Designing a minibinder for an NAD-dependent epimerase/dehydratase domain-containing protein

How does one small protein grip a surface that is oily in places and charged in others? This site on an NAD-dependent epimerase/dehydratase domain-containing protein combines helices bearing nonpolar side chains with loops bearing arginines and backbone polar groups. A binder must displace water here and compensate for the hydrogen bonds that go with it.

The target sequence is: MRLFNTYGPRMRGDDGRAVPTFVRQALAGEPLTVTGDGLQTRSLCYIDDTVSGVLAAAAHGMRGPVNIGGASEITMLGLARLVIALAGSRSEIHCVDRPVDDPAVRRPDITLARDKLGWEPHVPTEEGLRRTIDWFRAGA

The starting binder, 72 residues long, is: GKKMSKREEMKRFKEDLQDLAHSISKDPEDGSEEDYDVLEQIMKRFKKEIKKYGDDFDGGDDEDFFKDFFKN

In silico complex, binder last:
Amino acid sequence: MRLFNTYGPRMRGDDGRAVPTFVRQALAGEPLTVTGDGLQTRSLCYIDDTVSGVLAAAAHGMRGPVNIGGASEITMLGLARLVIALAGSRSEIHCVDRPVDDPAVRRPDITLARDKLGWEPHVPTEEGLRRTIDWFRAGA
Amino acid sequence: GKKMSKREEMKRFKEDLQDLAHSISKDPEDGSEEDYDVLEQIMKRFKKEIKKYGDDFDGGDDEDFFKDFFKN
């Protein structure tokens, strides 16, 4: 079983991944640091969907190559803009150097989870980000 | 801490699972077998806890239990 790019409440603010980094920067009014041109994509999965996928696999006793992850892509630039909008922030976007081994696209094939577990993600990225921002804003 | 209620124990289990899922999903291609072994142990513990607290279910709706478990 593989868990792909999960985000949401209880992420550490210093995790280093895009969502917690962008949320912290937006809430602080700092520039959002996007690597490269920001056209690289990721498929994000909200934490509630990831947990439900793990538990579905456990309930069925499945141990094979099941991917638990988001079904749709977002660019890093699109993610930064969405976080700014949802946070109500005036932050600017600042592009920085991209890591050498950073893949341009990462989208899990969740066909096995759908077919064997009856599982798929249900929380849209905008709603998941709103919940995540609220959690960070509350200082938890 | 004294004895925790069933609901408090399940809430802590959910939080532990969330924390582990965040950690494991950081790099799915470079994820260690140790992290996935811990996840499997947590999943086995979850099945055990559900059965332990579910002994009072006389053919009840396990789906409703899961829905309540994840409403927070």

All structures and binding outcomes here are computed, and none is measured. Each mutant is built from, and compared with, the best design so far, called the incumbent.

Does changing E to W at position 15, S to F at 25, P to Y at 28 and K to F at 47 favour binding or disfavour it?

Result: The prediction disfavours it. Originally, binder S25 hydrogen-bonds to target T6 and R17, while binder E15 and P28 touch target R10 and F4. The mutant cannot be placed reliably. The aromatic rings may crowd the interface, but none can be singled out.

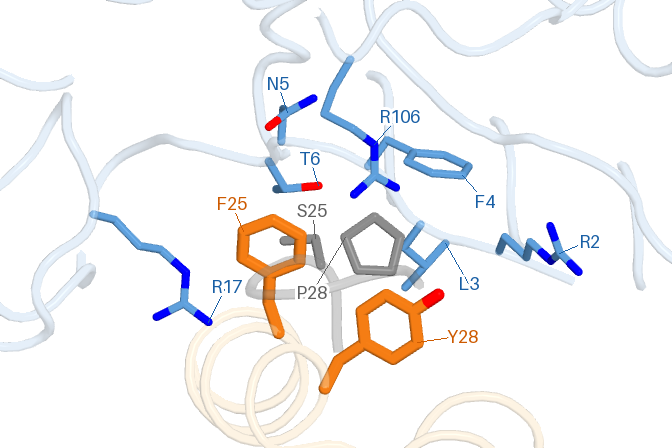
S to F at 25 and P to Y at 28 near target L3, F4, T6 and R17, with old side chains gray, new ones orange and target residues blue. Each close-up shows one of several predicted models, with close polar atoms joined by dashes; the text follows the consensus of the predictions, so the two can differ.

True or false: E to A at position 15, P to I at 28, E to I at 40 and F to D at 69 would cost some binding.

Result: True, binding is predicted to drop. The substitutions remove binder E40's salt bridge to target R63 and put a charge near target L55. With no dependable model of the complex, the cause stays open.

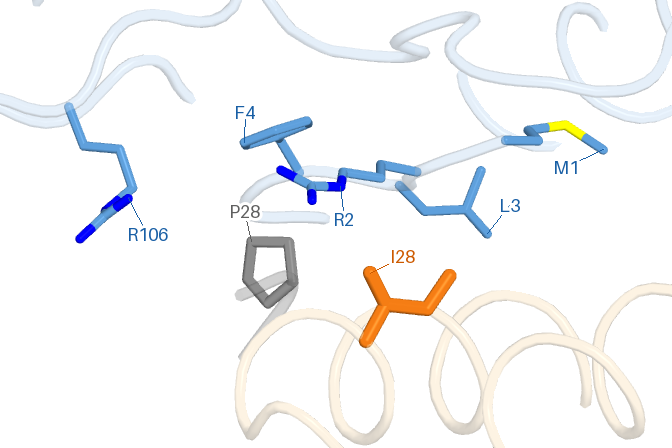
P to I at 28 beside target M1, L3 and F4.

Can you order I to L at position 24 without worrying about losing binding?

Result: Yes, predicted binding improves, and this mutant becomes the incumbent. Both side chains rest on target L3. Elsewhere, binder F65 reaches target V51, while binder F70 leaves V51 and L55. Leucine suits helices better than isoleucine, which may help, but the contacts offer no clear explanation.

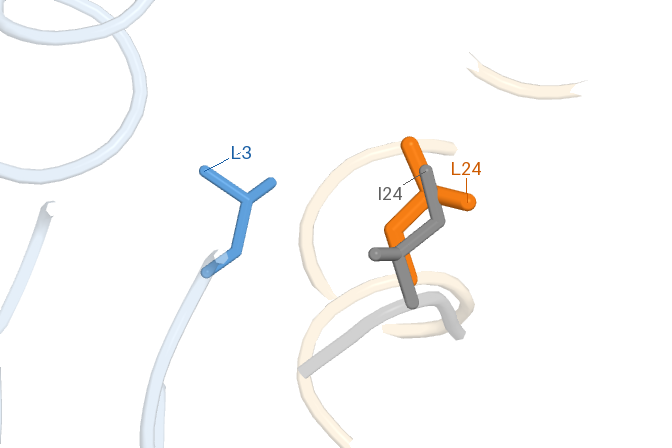
I to L at 24 beside target L3.

Is the interaction likely to be reinforced by E to K at position 40?

Result: No, it is likely left as is. The salt bridge to target R63 gives way to neighbouring positive charges. Tolerance of this reversal suggests the bridge contributes little.

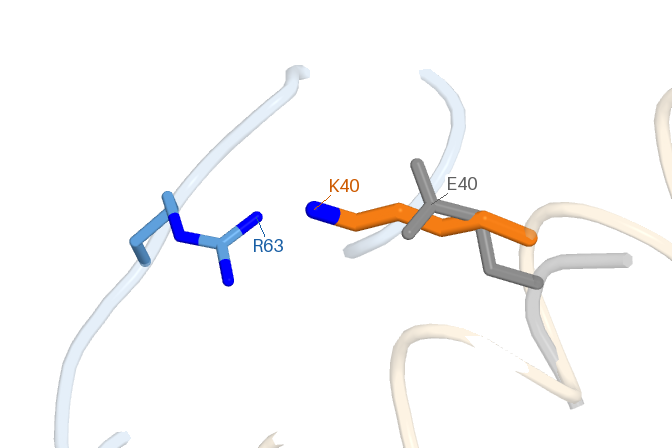
E to K at 40 beside target R63.

What would you expect E to R at position 15, H to Y at 22 and Y to E at 36 to do to binding?

Result: Probably nothing. Binder R15 trades a salt bridge with target R10 for a like-charge encounter. Binder Y22 keeps most of histidine's loop contacts, losing target R10 but adding a hydrogen bond to the G8 backbone. Position 36 shifts from target M1 to R63 and G64. Gains and losses may cancel.

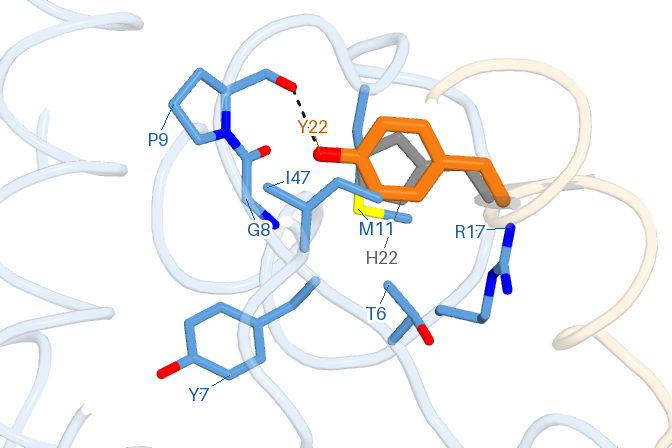
H to Y at 22 among target T6, Y7, G8, P9 and I47.

Would the mutant with D to S at position 19 outcompete the incumbent?

Result: No, it is predicted to lose. Binder D19 forms a salt bridge with target R10, which the neutral serine only grazes. Nothing else is substituted, so this charge pair appears to matter.

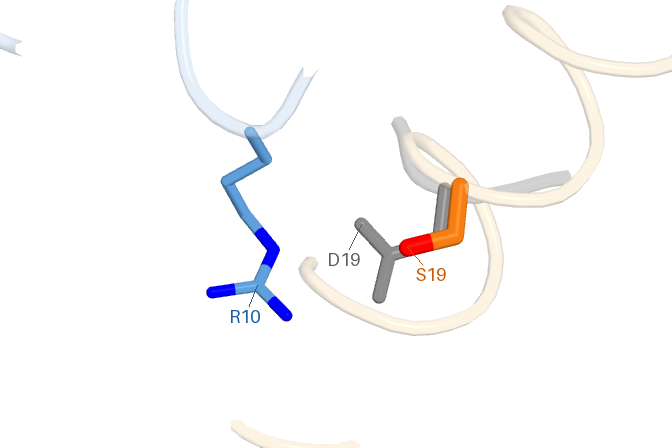
D to S at 19 beside target R10.

Does changing E to R at position 15, Q to E at 18 and H to Y at 22 favour binding or disfavour it?

Result: Neither, the prediction suggests. Binder R15 again gives up the bridge to target R10, and binder Y22 again bonds to the G8 backbone. Binder E18 gains its own bridge to R10, but faces target D48's negative charge where glutamine offered a hydrogen bond. Attraction and repulsion plausibly offset each other.

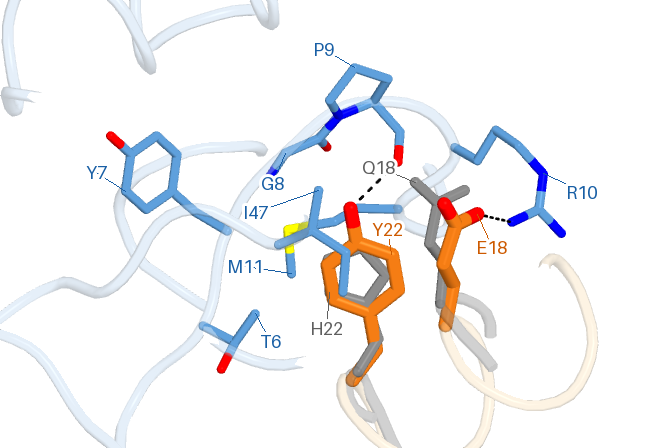
H to Y at 22 and Q to E at 18 near target G8, P9, R10 and I47.

True or false: Y to W at position 36 would cost some binding.

Result: False; predicted binding is retained. Tyrosine touches target M1, and tryptophan also covers A57, A58, M62 and R63, while binder M43 loses target V54. Broader contact brings no evident gain, so the incumbent stays.

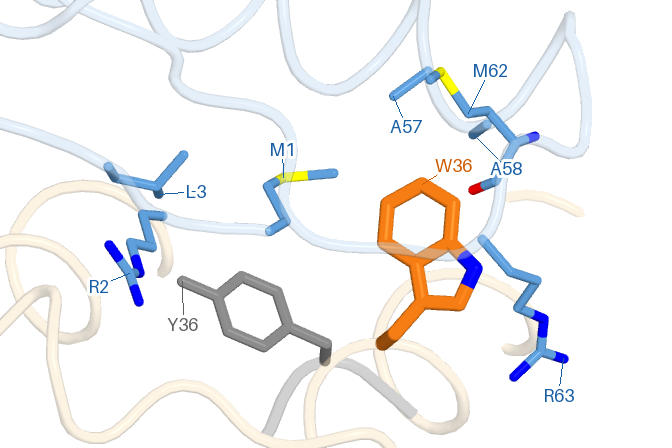
Y to W at 36 among target M1, A57, A58, M62 and R63.

Can you order S to N at position 25, K to H at 26, P to V at 28 and Y to I at 36 without worrying about losing binding?

Result: No, binding likely drops. In the incumbent, these positions meet target M1, L3, F4, T6, D15 and R17. The mutant finds no convincing placement, perhaps because so much of the fit to the loops changes at once.

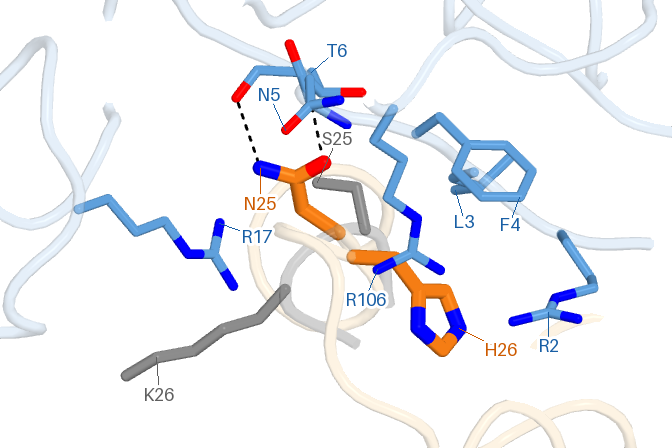
S to N at 25 and K to H at 26 near target L3, F4, T6 and R17.

Is the interaction likely to be reinforced by K to R at position 14, L to Y at 17, D to L at 19 and F to H at 66?

Result: No, it is likely undermined severely. The bound arrangement becomes uncertain. Binder D19's bridge to target R10 is forfeited, and binder L17 and F66, both against target L55, become more polar. Either could contribute.

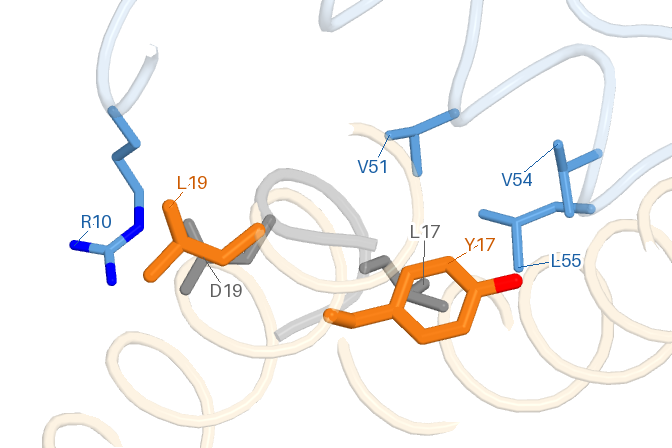
L to Y at 17 and D to L at 19 near target R10, V51 and L55, with the mutant overlaid on the earlier design's pose.

What would you expect K to Q at position 26, Y to F at 36, L to I at 39 and F to A at 65 to do to binding?

Result: Probably weaken it. Binder Q26 loses lysine's hydrogen bond to the target D15 backbone, and binder A65 abandons phenylalanine's contacts with target D48, V51 and L55. Binder F36 and I39 keep their partners and add target R63 and M1, respectively. The losses at 26 and 65 are the likelier causes.

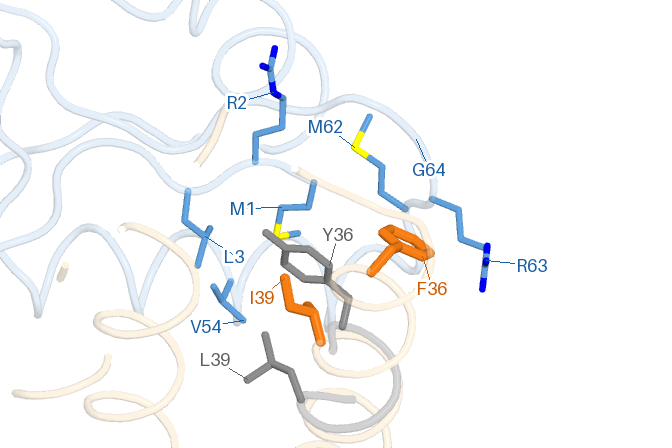
Y to F at 36 and L to I at 39 near target M1, V54 and R63.

Would the mutant with L to K at position 17 outcompete the incumbent?

Result: No, it is predicted to lose by a wide margin. Leucine sits against target V51 and L55, and with lysine no trustworthy complex emerges. Burying a charge against this nonpolar patch is presumably too costly.

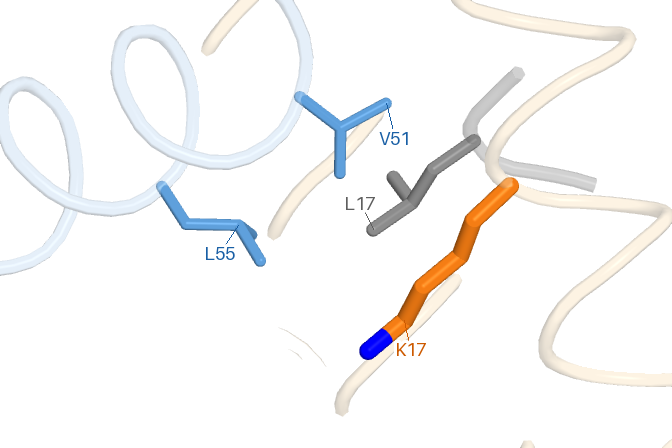
L to K at 17 beside target V51 and L55.

Does changing S to H at position 25, P to W at 28, F to Y at 65 and F to L at 69 favour binding or disfavour it?

Result: The prediction disfavours it. Binder S25 and P28 originally lie against target F4, and both phenylalanines against target L55. The mutant's placement is unresolved. Larger residues at 25 have repeatedly fared poorly, though always alongside a substitution at 28.

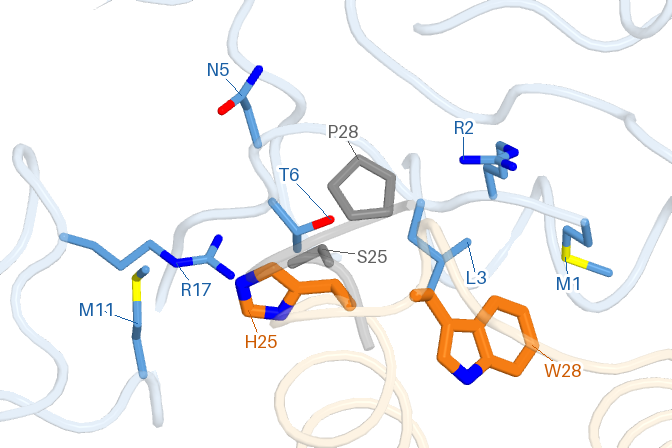
S to H at 25 and P to W at 28 near target L3, N5, T6 and R17.

True or false: L to I at position 39 would cost some binding.

Result: False; binding is expected to hold steady. Either isomer touches target V54, and nearby contacts shift both ways. The site seems to accept both shapes, and the incumbent stays.

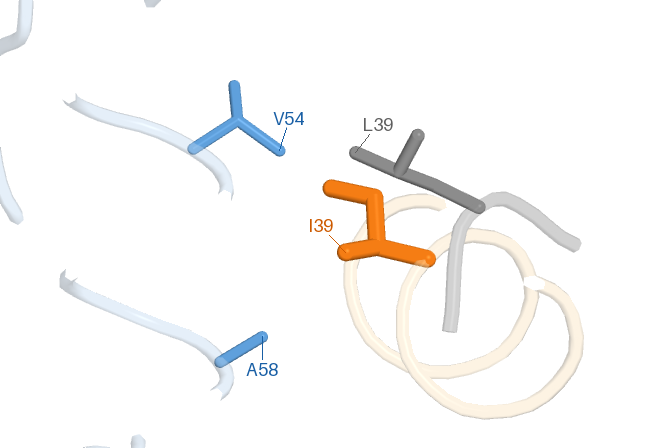
L to I at 39 near target V54 and A58.

Can you order H to Y at position 22, E to M at 40 and M to A at 43 without worrying about losing binding?

Result: Yes, predicted binding improves, and all three substitutions carry forward. Binder Y22 adds its bond to the target G8 backbone. Binder M40 exchanges the bridge to target R63 for nonpolar contact with M1 and A58, while binder A43 only skims V54 and A58, where methionine packed. Y22 appeared earlier in neutral mutants, so the changes at 40 and 43 may matter, but none is isolated.

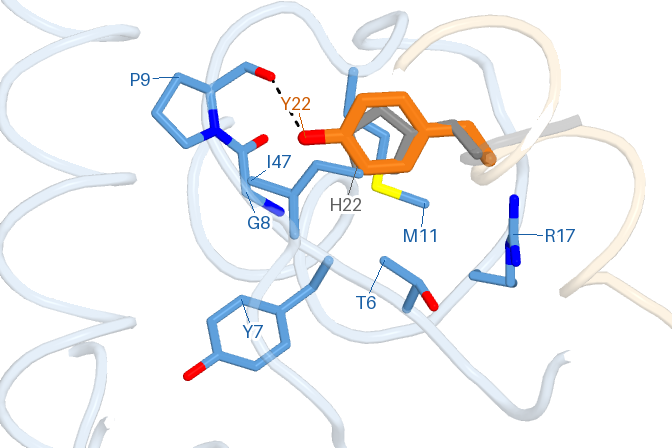
H to Y at 22 among target T6, Y7, G8, P9, M11 and I47.

Is the interaction likely to be reinforced by K to L at position 47?

Result: Yes, it is likely reinforced, giving a new incumbent. Lysine touches only target A59, whereas leucine covers L55, A58 and A59. An uncharged, oily side chain plausibly suits this helix face. Phenylalanine appeared here in a losing mutant, but among other substitutions.

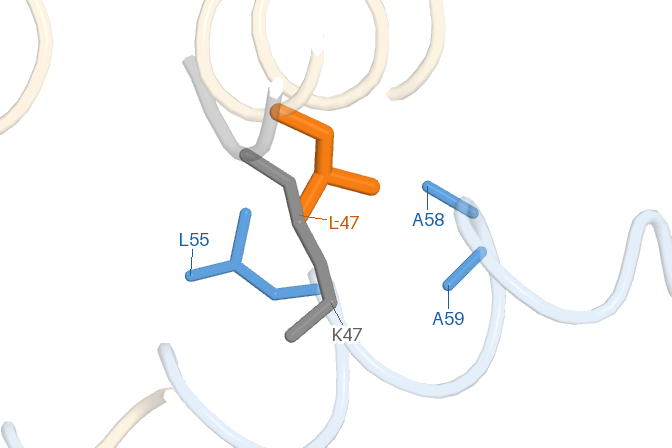
K to L at 47 against target L55, A58 and A59.

What would you expect K to Y at position 14, L to M at 17, S to A at 25 and N to Q at 72 to do to binding?

Result: Probably strengthen it, so all four are kept. Binder Y14 hydrogen-bonds to target D48 and touches V51, where lysine had no lasting partner. Binder M17 settles onto target V51 and L55, which leucine by now only brushes. Binder A25 gives up serine's hydrogen bonds but stays against target L3 and F4, suggesting that small size matters more there than polarity. Position 72 has no persistent contact before or after. The credit cannot be divided.

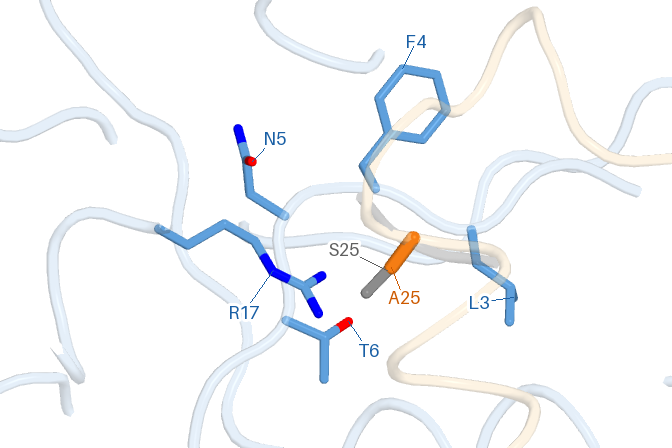
S to A at 25 near target L3, F4, T6 and R17.

This mutant is the best overall, with a confidently modelled interface and predicted binding far better than the start's. Its sequence is: GKKMSKREEMKRFYEDMQDLAYSLAKDPEDGSEEDYDVLMQIAKRFLKEIKKYGDDFDGGDDEDFFKDFFKQ

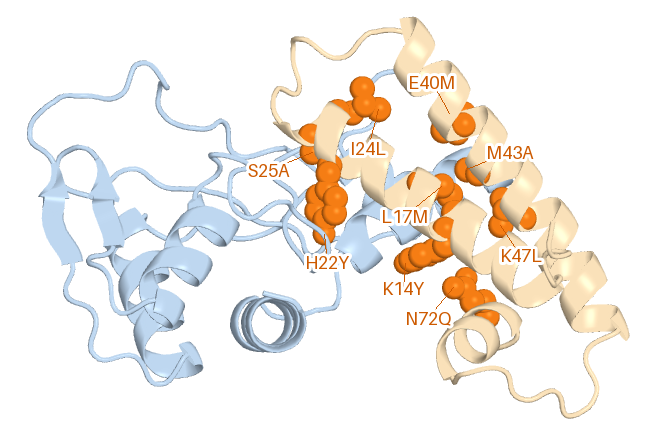
The final complex, with the target pale blue, the binder pale orange and side chains that differ from the start as orange spheres.

What does this target want? The predictions favour nonpolar side chains against its V51, L55, A58 and A59, notably methionine or leucine at binder position 17 and leucine at 47. They also favour aspartate at 19, facing target R10, and leucine over isoleucine at 24.

With less certainty, they favour tyrosine or histidine at binder position 22 to meet the target's loop backbone, tyrosine at 14 beside target D48, methionine at 40, a small residue at 25, and keeping K26 and P28. Positions 36 and 39 tolerate similar side chains, and the salt bridge to target R63 appears dispensable. The predictions argue against a charge at 17, against losing the acid at 19 and, more tentatively, against adding bulk at 25 and 28 together.